# Fitting a minibinder to an invasion associated locus B protein

A tryptophan stands on a loop beside a stretch of β-strands, among small nonpolar side chains and scattered charges. This is our site on the target, an invasion associated locus B family protein from Histidinibacterium lentulum. The binder, a helical protein of 74 residues, meets it mainly with helices 3 and 4.

Target sequence: MSCCVFRARQNMSRALGWVSAVAVAGLAAGPSSASVERFQDWEVACVDGGGCVAATTAVAEDRTWLGTVRVREMDDAGGPVMQILAPAGIHLASGLFVELPGRSVKQATFIRCDAGVCEAQLSLTDAEFQTWRRGLDAEIRYRPHVDVSPIVFEVSLLGITAAMRRARELSE

Starting binder: MEEIIKEAMKKLENSKNADEALEEIKKLDLSDDQYLQLFTVIGIIITSGVLDNDKSQKKKYAEVFIAVRKRLAQ

A model of the two together, with the target as the first chain:
Amino acid sequence: MSCCVFRARQNMSRALGWVSAVAVAGLAAGPSSASVERFQDWEVACVDGGGCVAATTAVAEDRTWLGTVRVREMDDAGGPVMQILAPAGIHLASGLFVELPGRSVKQATFIRCDAGVCEAQLSLTDAEFQTWRRGLDAEIRYRPHVDVSPIVFEVSLLGITAAMRRARELSE
Amino acid sequence: MEEIIKEAMKKLENSKNADEALEEIKKLDLSDDQYLQLFTVIGIIITSGVLDNDKSQKKKYAEVFIAVRKRLAQ
Repeated sequence: MSCCVFRARQNMSRALGWVSAVAVAGLAAGPSSASVERFQDWEVACVDGGGCVAATTAVAEDRTWLGTVRVREMDDAGGPVMQILAPAGIHLASGLFVELPGRSVKQATFIRCDAGVCEAQLSLTDAEFQTWRRGLDAEIRYRPHVDVSPIVFEVSLLGITAAMRRARELSE
Repeated sequence: MEEIIKEAMKKLENSKNADEALEEIKKLDLSDDQYLQLFTVIGIIITSGVLDNDKSQKKKYAEVFIAVRKRLAQ
């Protein structure tokens, strides 16, 4: 006994489908590989497949690049890791040093130089990080050449806490 | 500002080489502050390891990084 069902199906299915055809295609952002947000002097940048980090770049008055600092949290019981990107060609053996608020000086360990960048790394305890992030700036120094005075510069810490929180949120 | 940096990153990703990427990025008329932001983002990418399996992309990104560094100082 399909005559009533058959006719109702024919009539109903023809009229209704088109009103719902306004599917919003605007959800498809292009194949963007990065997103960027600013928190005072810090940036949060995300890379597809690479996660999100909080970072800030220091330049000289003439806008020569001095260094970039980024911070990420460890997966295990360790505290935050501070990473410093410096121009390739600096004198690695003289070291790269960070003066934390409260006058504590720590040496960062150079990990790799590639693509015009040397990366140094410094692990902070939670206590060191809490003292550090409450400061206004941090001082960094390295030698561009063994016989040249160190380049000494400050990076702003304004916005670091908000930037790190946002980077964590976006990585979840 | 975030949107224009995303657009610059799309130009970088989609261009066949660094020279083409730089020409496309120039058309965006980025401010000095926006070039600094772009520089920071490219630096994050080239040190993240995400490009380690794509030599041509890694070379392109590194060359643009160096060129943007020079632009900062102008």

Every structure and effect on binding here is a computed estimate, presumably sensible but never measured. Each candidate is made from the current lead, initially the starting binder, and compared with it.

## Helix 3 and the outlying contacts

What does T47V, on helix 3, do? Predicted affinity falls. The binder's threonine hydrogen-bonds to target R70 and rests against L85 and V117; valine keeps only L85, and the binder shifts. Since the two side chains are similar in shape, the missing hydroxyl is the likely cause.

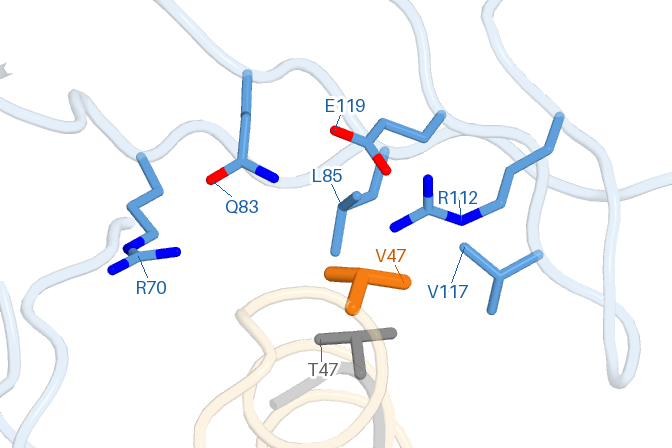
T47V near target R70, L85 and V117, with the old side chain gray, the new one orange and target residues blue. Each close-up shows one of several predicted models, with close polar atoms joined by dashes; the discussion ignores those that don't recur across predictions.

What about E13L, on helix 1? Predicted affinity holds steady. A hydrogen bond to target S33 gives way to packing against G30 and P31, apparently an even trade.

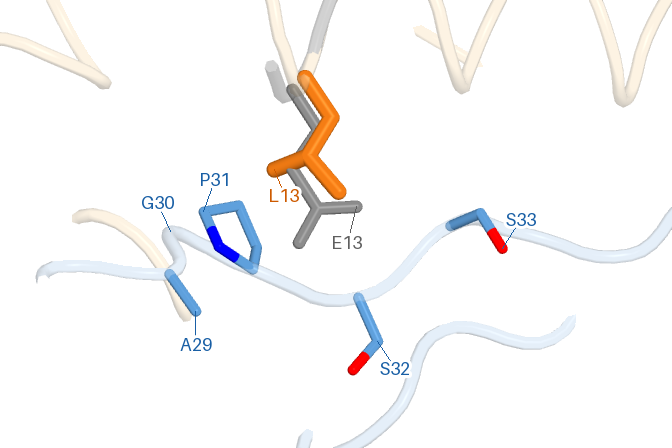
E13L beside target G30, P31 and S33.

How does E2D/D32E/Q37L/F39R fare, with one edit near the N-terminus and three on helix 3? It is predicted to bind far more weakly. The original residues touch target V36, R63, E43, T57 and W65, but this candidate cannot be placed reliably. Putting a charge where F39 packs is one suspect, though the edits cannot be separated here.

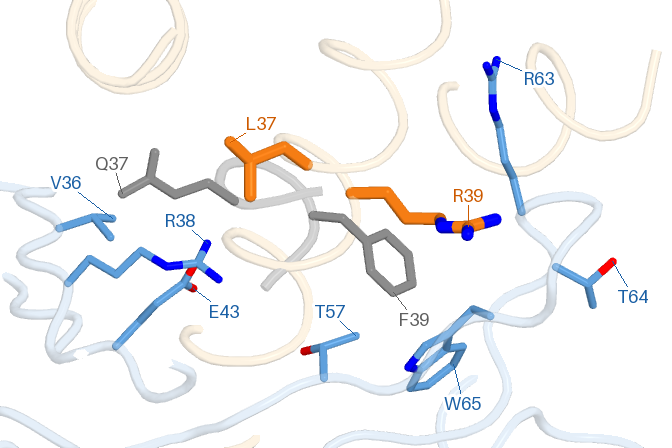
F39R and Q37L with target E43, T57 and W65.

And S48D, on helix 3? It is predicted to improve binding. Serine only grazes target R70, whereas aspartate forms salt bridges with R70 and R72, so complementary charge probably explains the gain. This candidate becomes the current lead.

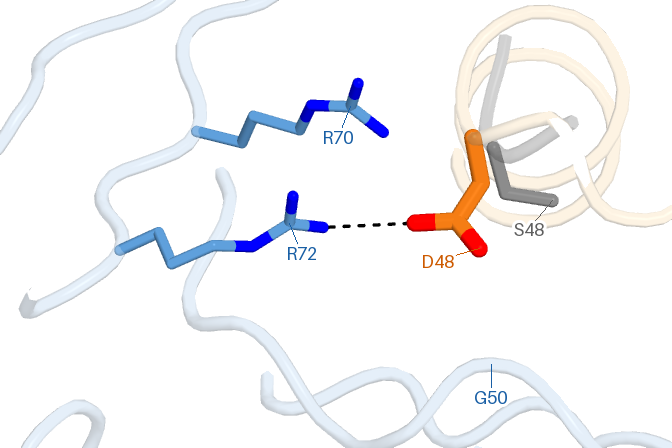
S48D with target R70 and R72.

## The middle of helix 3 and the N-terminal region

Where does T40N take us? Predicted affinity falls. Asparagine preserves the hydrogen bond to target T57, but binder I5, M9 and F39 lose packing while other contacts form farther along helix 3. Threonine's compact shape may matter alongside its polarity.

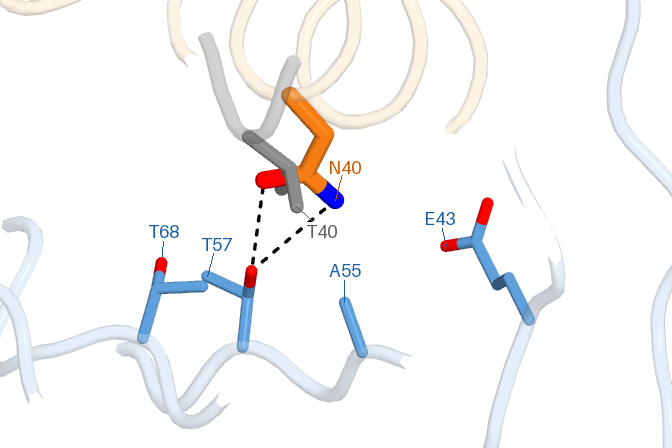
T40N near target A55 and T57.

What does the extra hydroxyl of F39Y bring? It is predicted to impair binding severely. Phenylalanine lies against target T57 and W65; tyrosine keeps only W65, and binder F65 loses its own contact with that tryptophan. The hydroxyl may disturb the nonpolar packing around the ring.

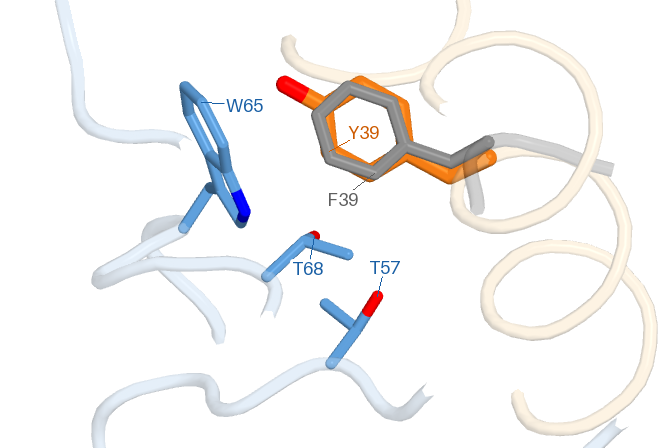
F39Y with target T57 and W65.

How does F39M compare with the current lead? It is predicted to bind more weakly. Methionine also touches only target W65, and backbone hydrogen bonds from binder D32 and L72 to target R63 disappear. A flexible chain probably fills this space less well than a flat ring.

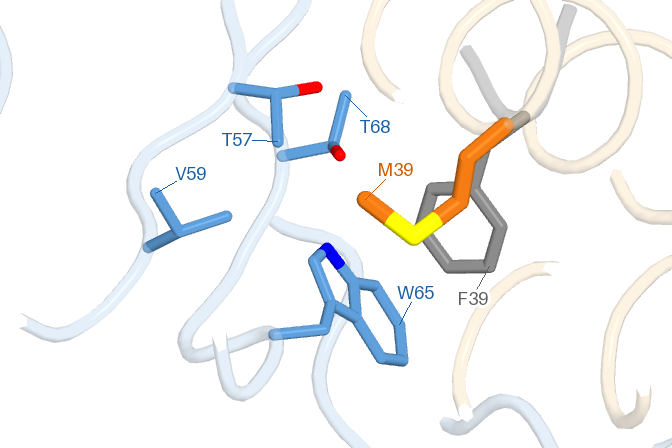
F39M with target T57, V59 and W65.

What happens with E2D alone, in the N-terminal loop? Predicted affinity is essentially unchanged. Glutamate leans on target V36 and the shorter aspartate hardly reaches it, suggesting that this contact contributes little.

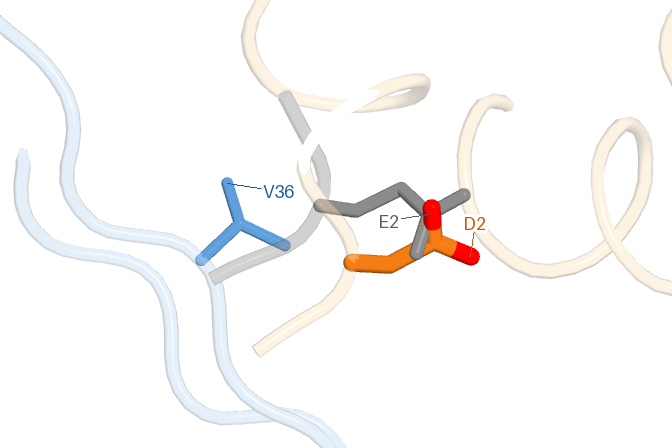
E2D beside target V36.

And E13T, back on helix 1? Predicted affinity stays level. In the current lead the glutamate only brushes target P31, and threonine finds no lasting partner, so there seems little to lose.

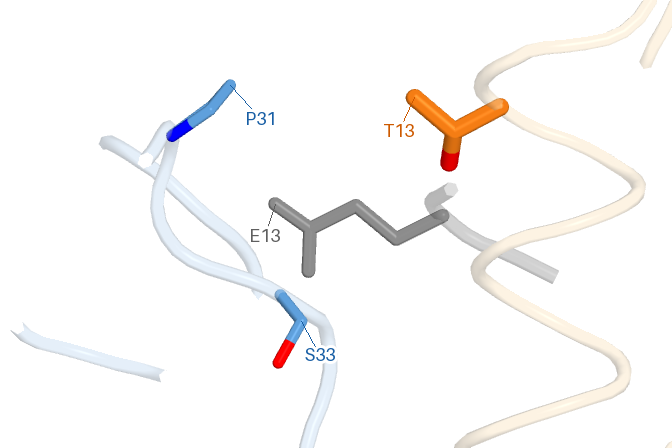
E13T near target P31 and S33.

## Helix 3 and the loop toward helix 4

What comes of F39M/V50I/D52H/R69Y, spanning helix 3, the following loop and helix 4? Predicted affinity falls sharply. On the binder, M39 again loses target T57, I50 adds target G50 to its contact with V47, H52 gives up a faint touch on R112, and Y69 keeps W65 but loses P87. F39M is unfavorable alone, but the other edits' shares are unknown.

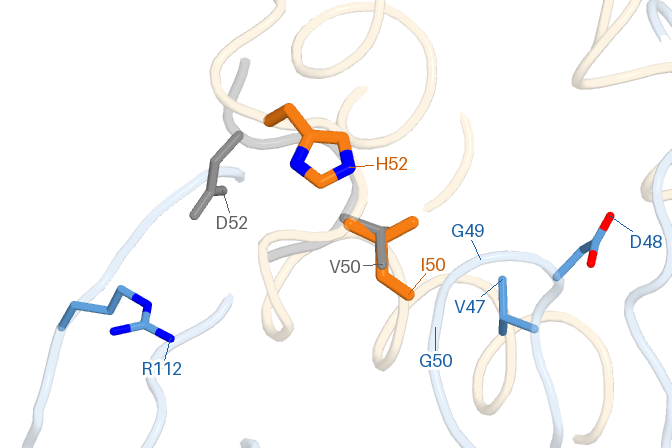
V50I and D52H with target V47, G50 and R112.

What does a long, charged side chain do in I46R, on helix 3? Predicted affinity barely moves. Isoleucine skims target A115 and V117, while arginine packs on A115 and hydrogen-bonds to the backbone of D114 and A115. The cost of desolvating and ordering an arginine may cancel these gains.

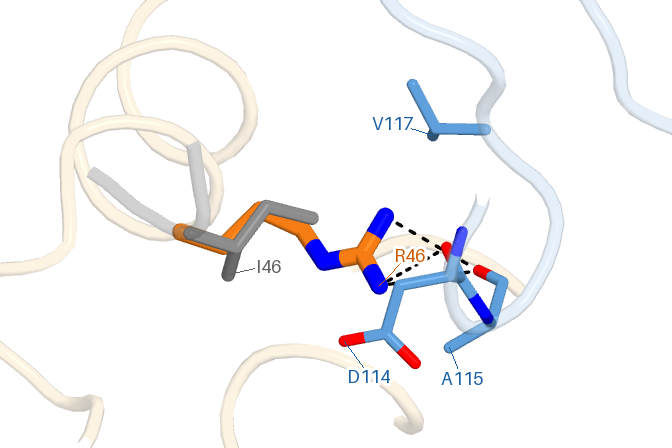
I46R with target D114, A115 and V117, the old binder laid onto the new pose.

And next door, I45T? Predicted affinity rises. Both side chains touch target V47, but now binder I44 also packs on target R70, and binder D48 on target V47. The smaller residue may let the helix settle, although the contacts offer no clear explanation. I45T joins S48D in the current lead.

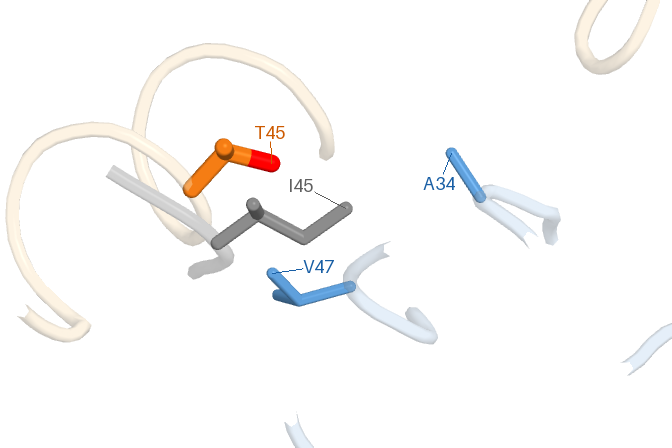
I45T near target A34 and V47.

## The face of helix 3 against the strands

What does an aromatic ring do in T47F? It is predicted to bind much more weakly. Phenylalanine adds contacts with target R112, D114 and E119 and retains the backbone hydrogen bond to R70, but loses the side-chain one. As with valine, the absent hydroxyl probably counts, and a ring is a poor partner for nearby carboxylates.

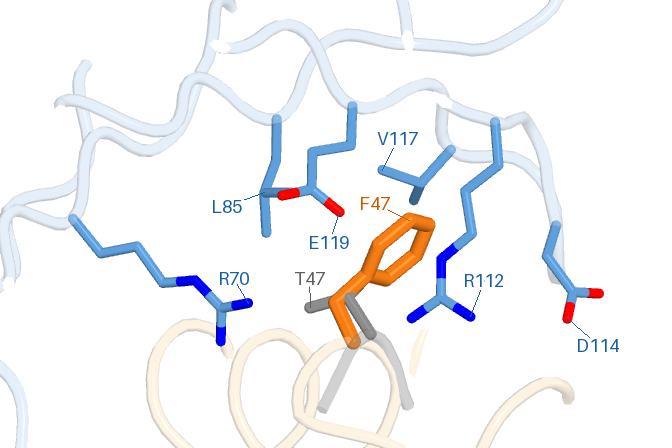
T47F among target R70, L85, R112, D114 and E119.

What follows from adding a side chain with G43E? Predicted affinity falls steeply. Glycine scarcely meets target L85; glutamate presses against W65, T68 and L85 and hydrogen-bonds to T68. Binder I44 loses target A55 and binder T47 loses L85, suggesting that a bulky charge is being forced into a tight space.

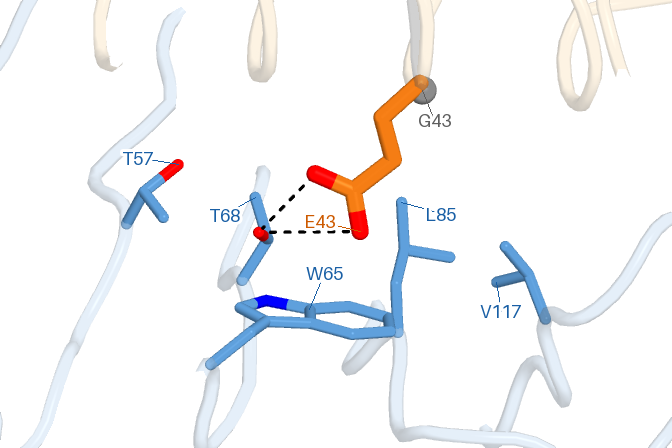
G43E with target W65, T68 and L85.

How is I44Q received? It is predicted to impair binding greatly. Isoleucine covers target A45, V53, A55 and R70. Glutamine leaves A55 and R70, touches target V47, and hydrogen-bonds to the backbone of A45 and G51. Those bonds apparently cannot repay the loss of a branched hydrocarbon on a largely nonpolar patch.

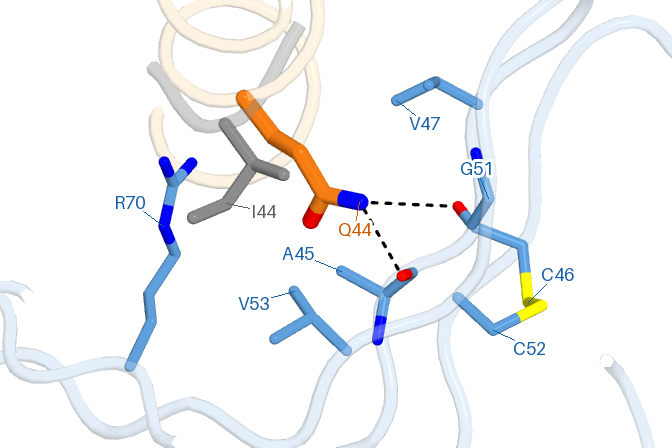
I44Q with target A45, G51, V53 and R70.

What about introducing a charge with Q37E? The candidate is predicted to bind about as tightly as the current lead. Glutamine rests on target V36, whereas glutamate pairs with R38 but also approaches E43. Attraction and repulsion may offset each other.

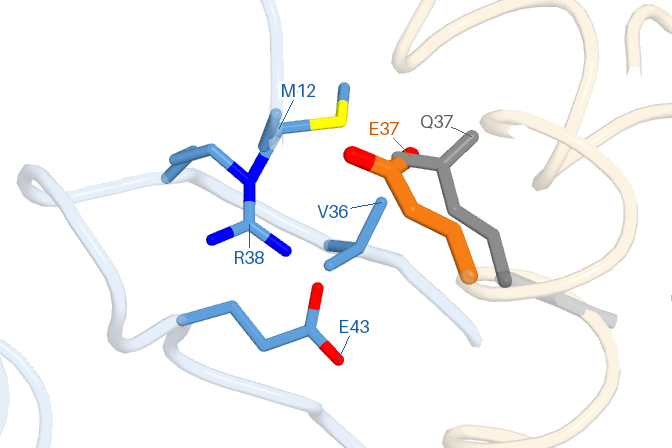
Q37E near target V36, R38 and E43.

Returning to position 40, what does T40I do? Predicted affinity falls a long way. The hydrogen bond to target T57 becomes simple packing, and binder I5, F39 and I44 lose contacts. Taken with asparagine, this suggests that the position needs both polarity and small size.

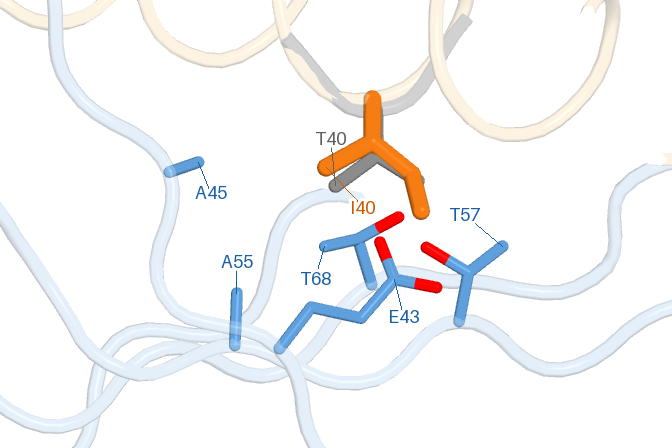
T40I near target A55 and T57.

What results from L36I/Q37S/V41L/A73K, three edits on helix 3 and one on helix 4? It is predicted to bind more tightly. Binder I36 adds target V59 to T57, S37 trades packing on V36 for a hydrogen bond to E43, and L41 spreads from V36 onto A34, S35 and A45. Where alanine hardly touched, K73 forms a salt bridge with target D62 and a hydrogen bond to T64. No single edit can take the credit, and all four enter the current lead.

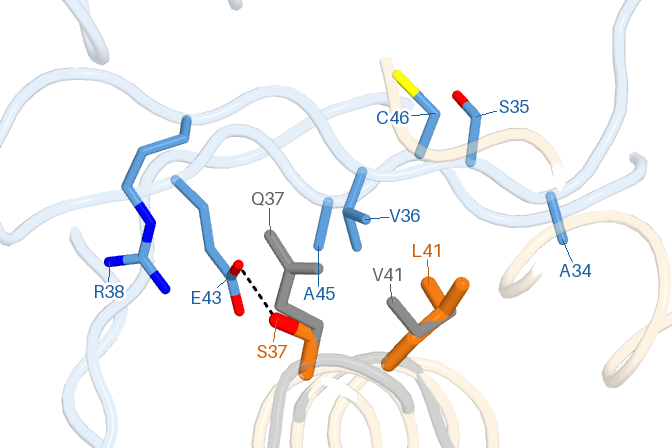
V41L and Q37S with target A34, V36, E43 and A45.

## The whole interface

The best design carries L36I/Q37S/V41L/I45T/S48D/A73K. It is predicted to bind far more tightly than the starting binder, with a confidently modelled interface.

Final binder: MEEIIKEAMKKLENSKNADEALEEIKKLDLSDDQYISLFTLIGITITDGVLDNDKSQKKKYAEVFIAVRKRLKQ

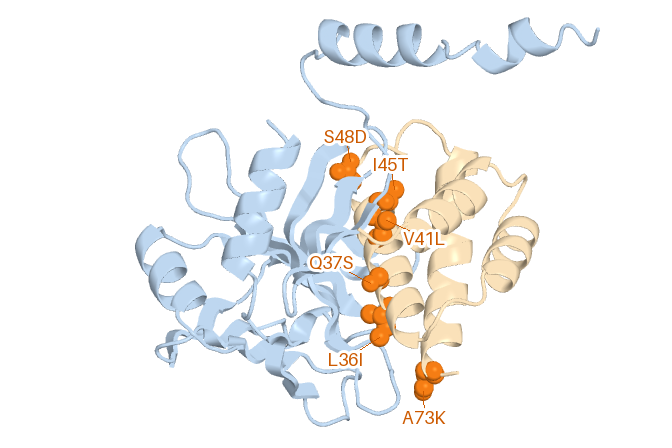
The final complex, with the target pale blue, the binder pale orange and side chains that differ from the start as orange spheres.

So what does this target want? The predictions favor a closely fitted helix 3: phenylalanine at binder position 39 against target W65, glycine at 43 to leave room, and isoleucine at 44 over target A45, V53 and A55. Threonines at 40 and 47 supply compact hydrogen-bonding partners for target T57 and R70. On helix 4, binder F65 and R69 also enclose the tryptophan, though neither is tested alone.

Around this core, the predictions favor threonine over isoleucine at 45 and aspartate at 48, near the target's arginines, although its salt bridges do not persist in the final model. Nonpolar I36 and L41 with polar S37 and K73 are supported only as a set. Binder positions 2, 13 and 46 tolerate the edits tried.

The predictions argue against replacing the plain ring at 39, removing the hydroxyl at 47, enlarging 40, or putting long polar side chains at 43 and 44, even when such edits create new contacts.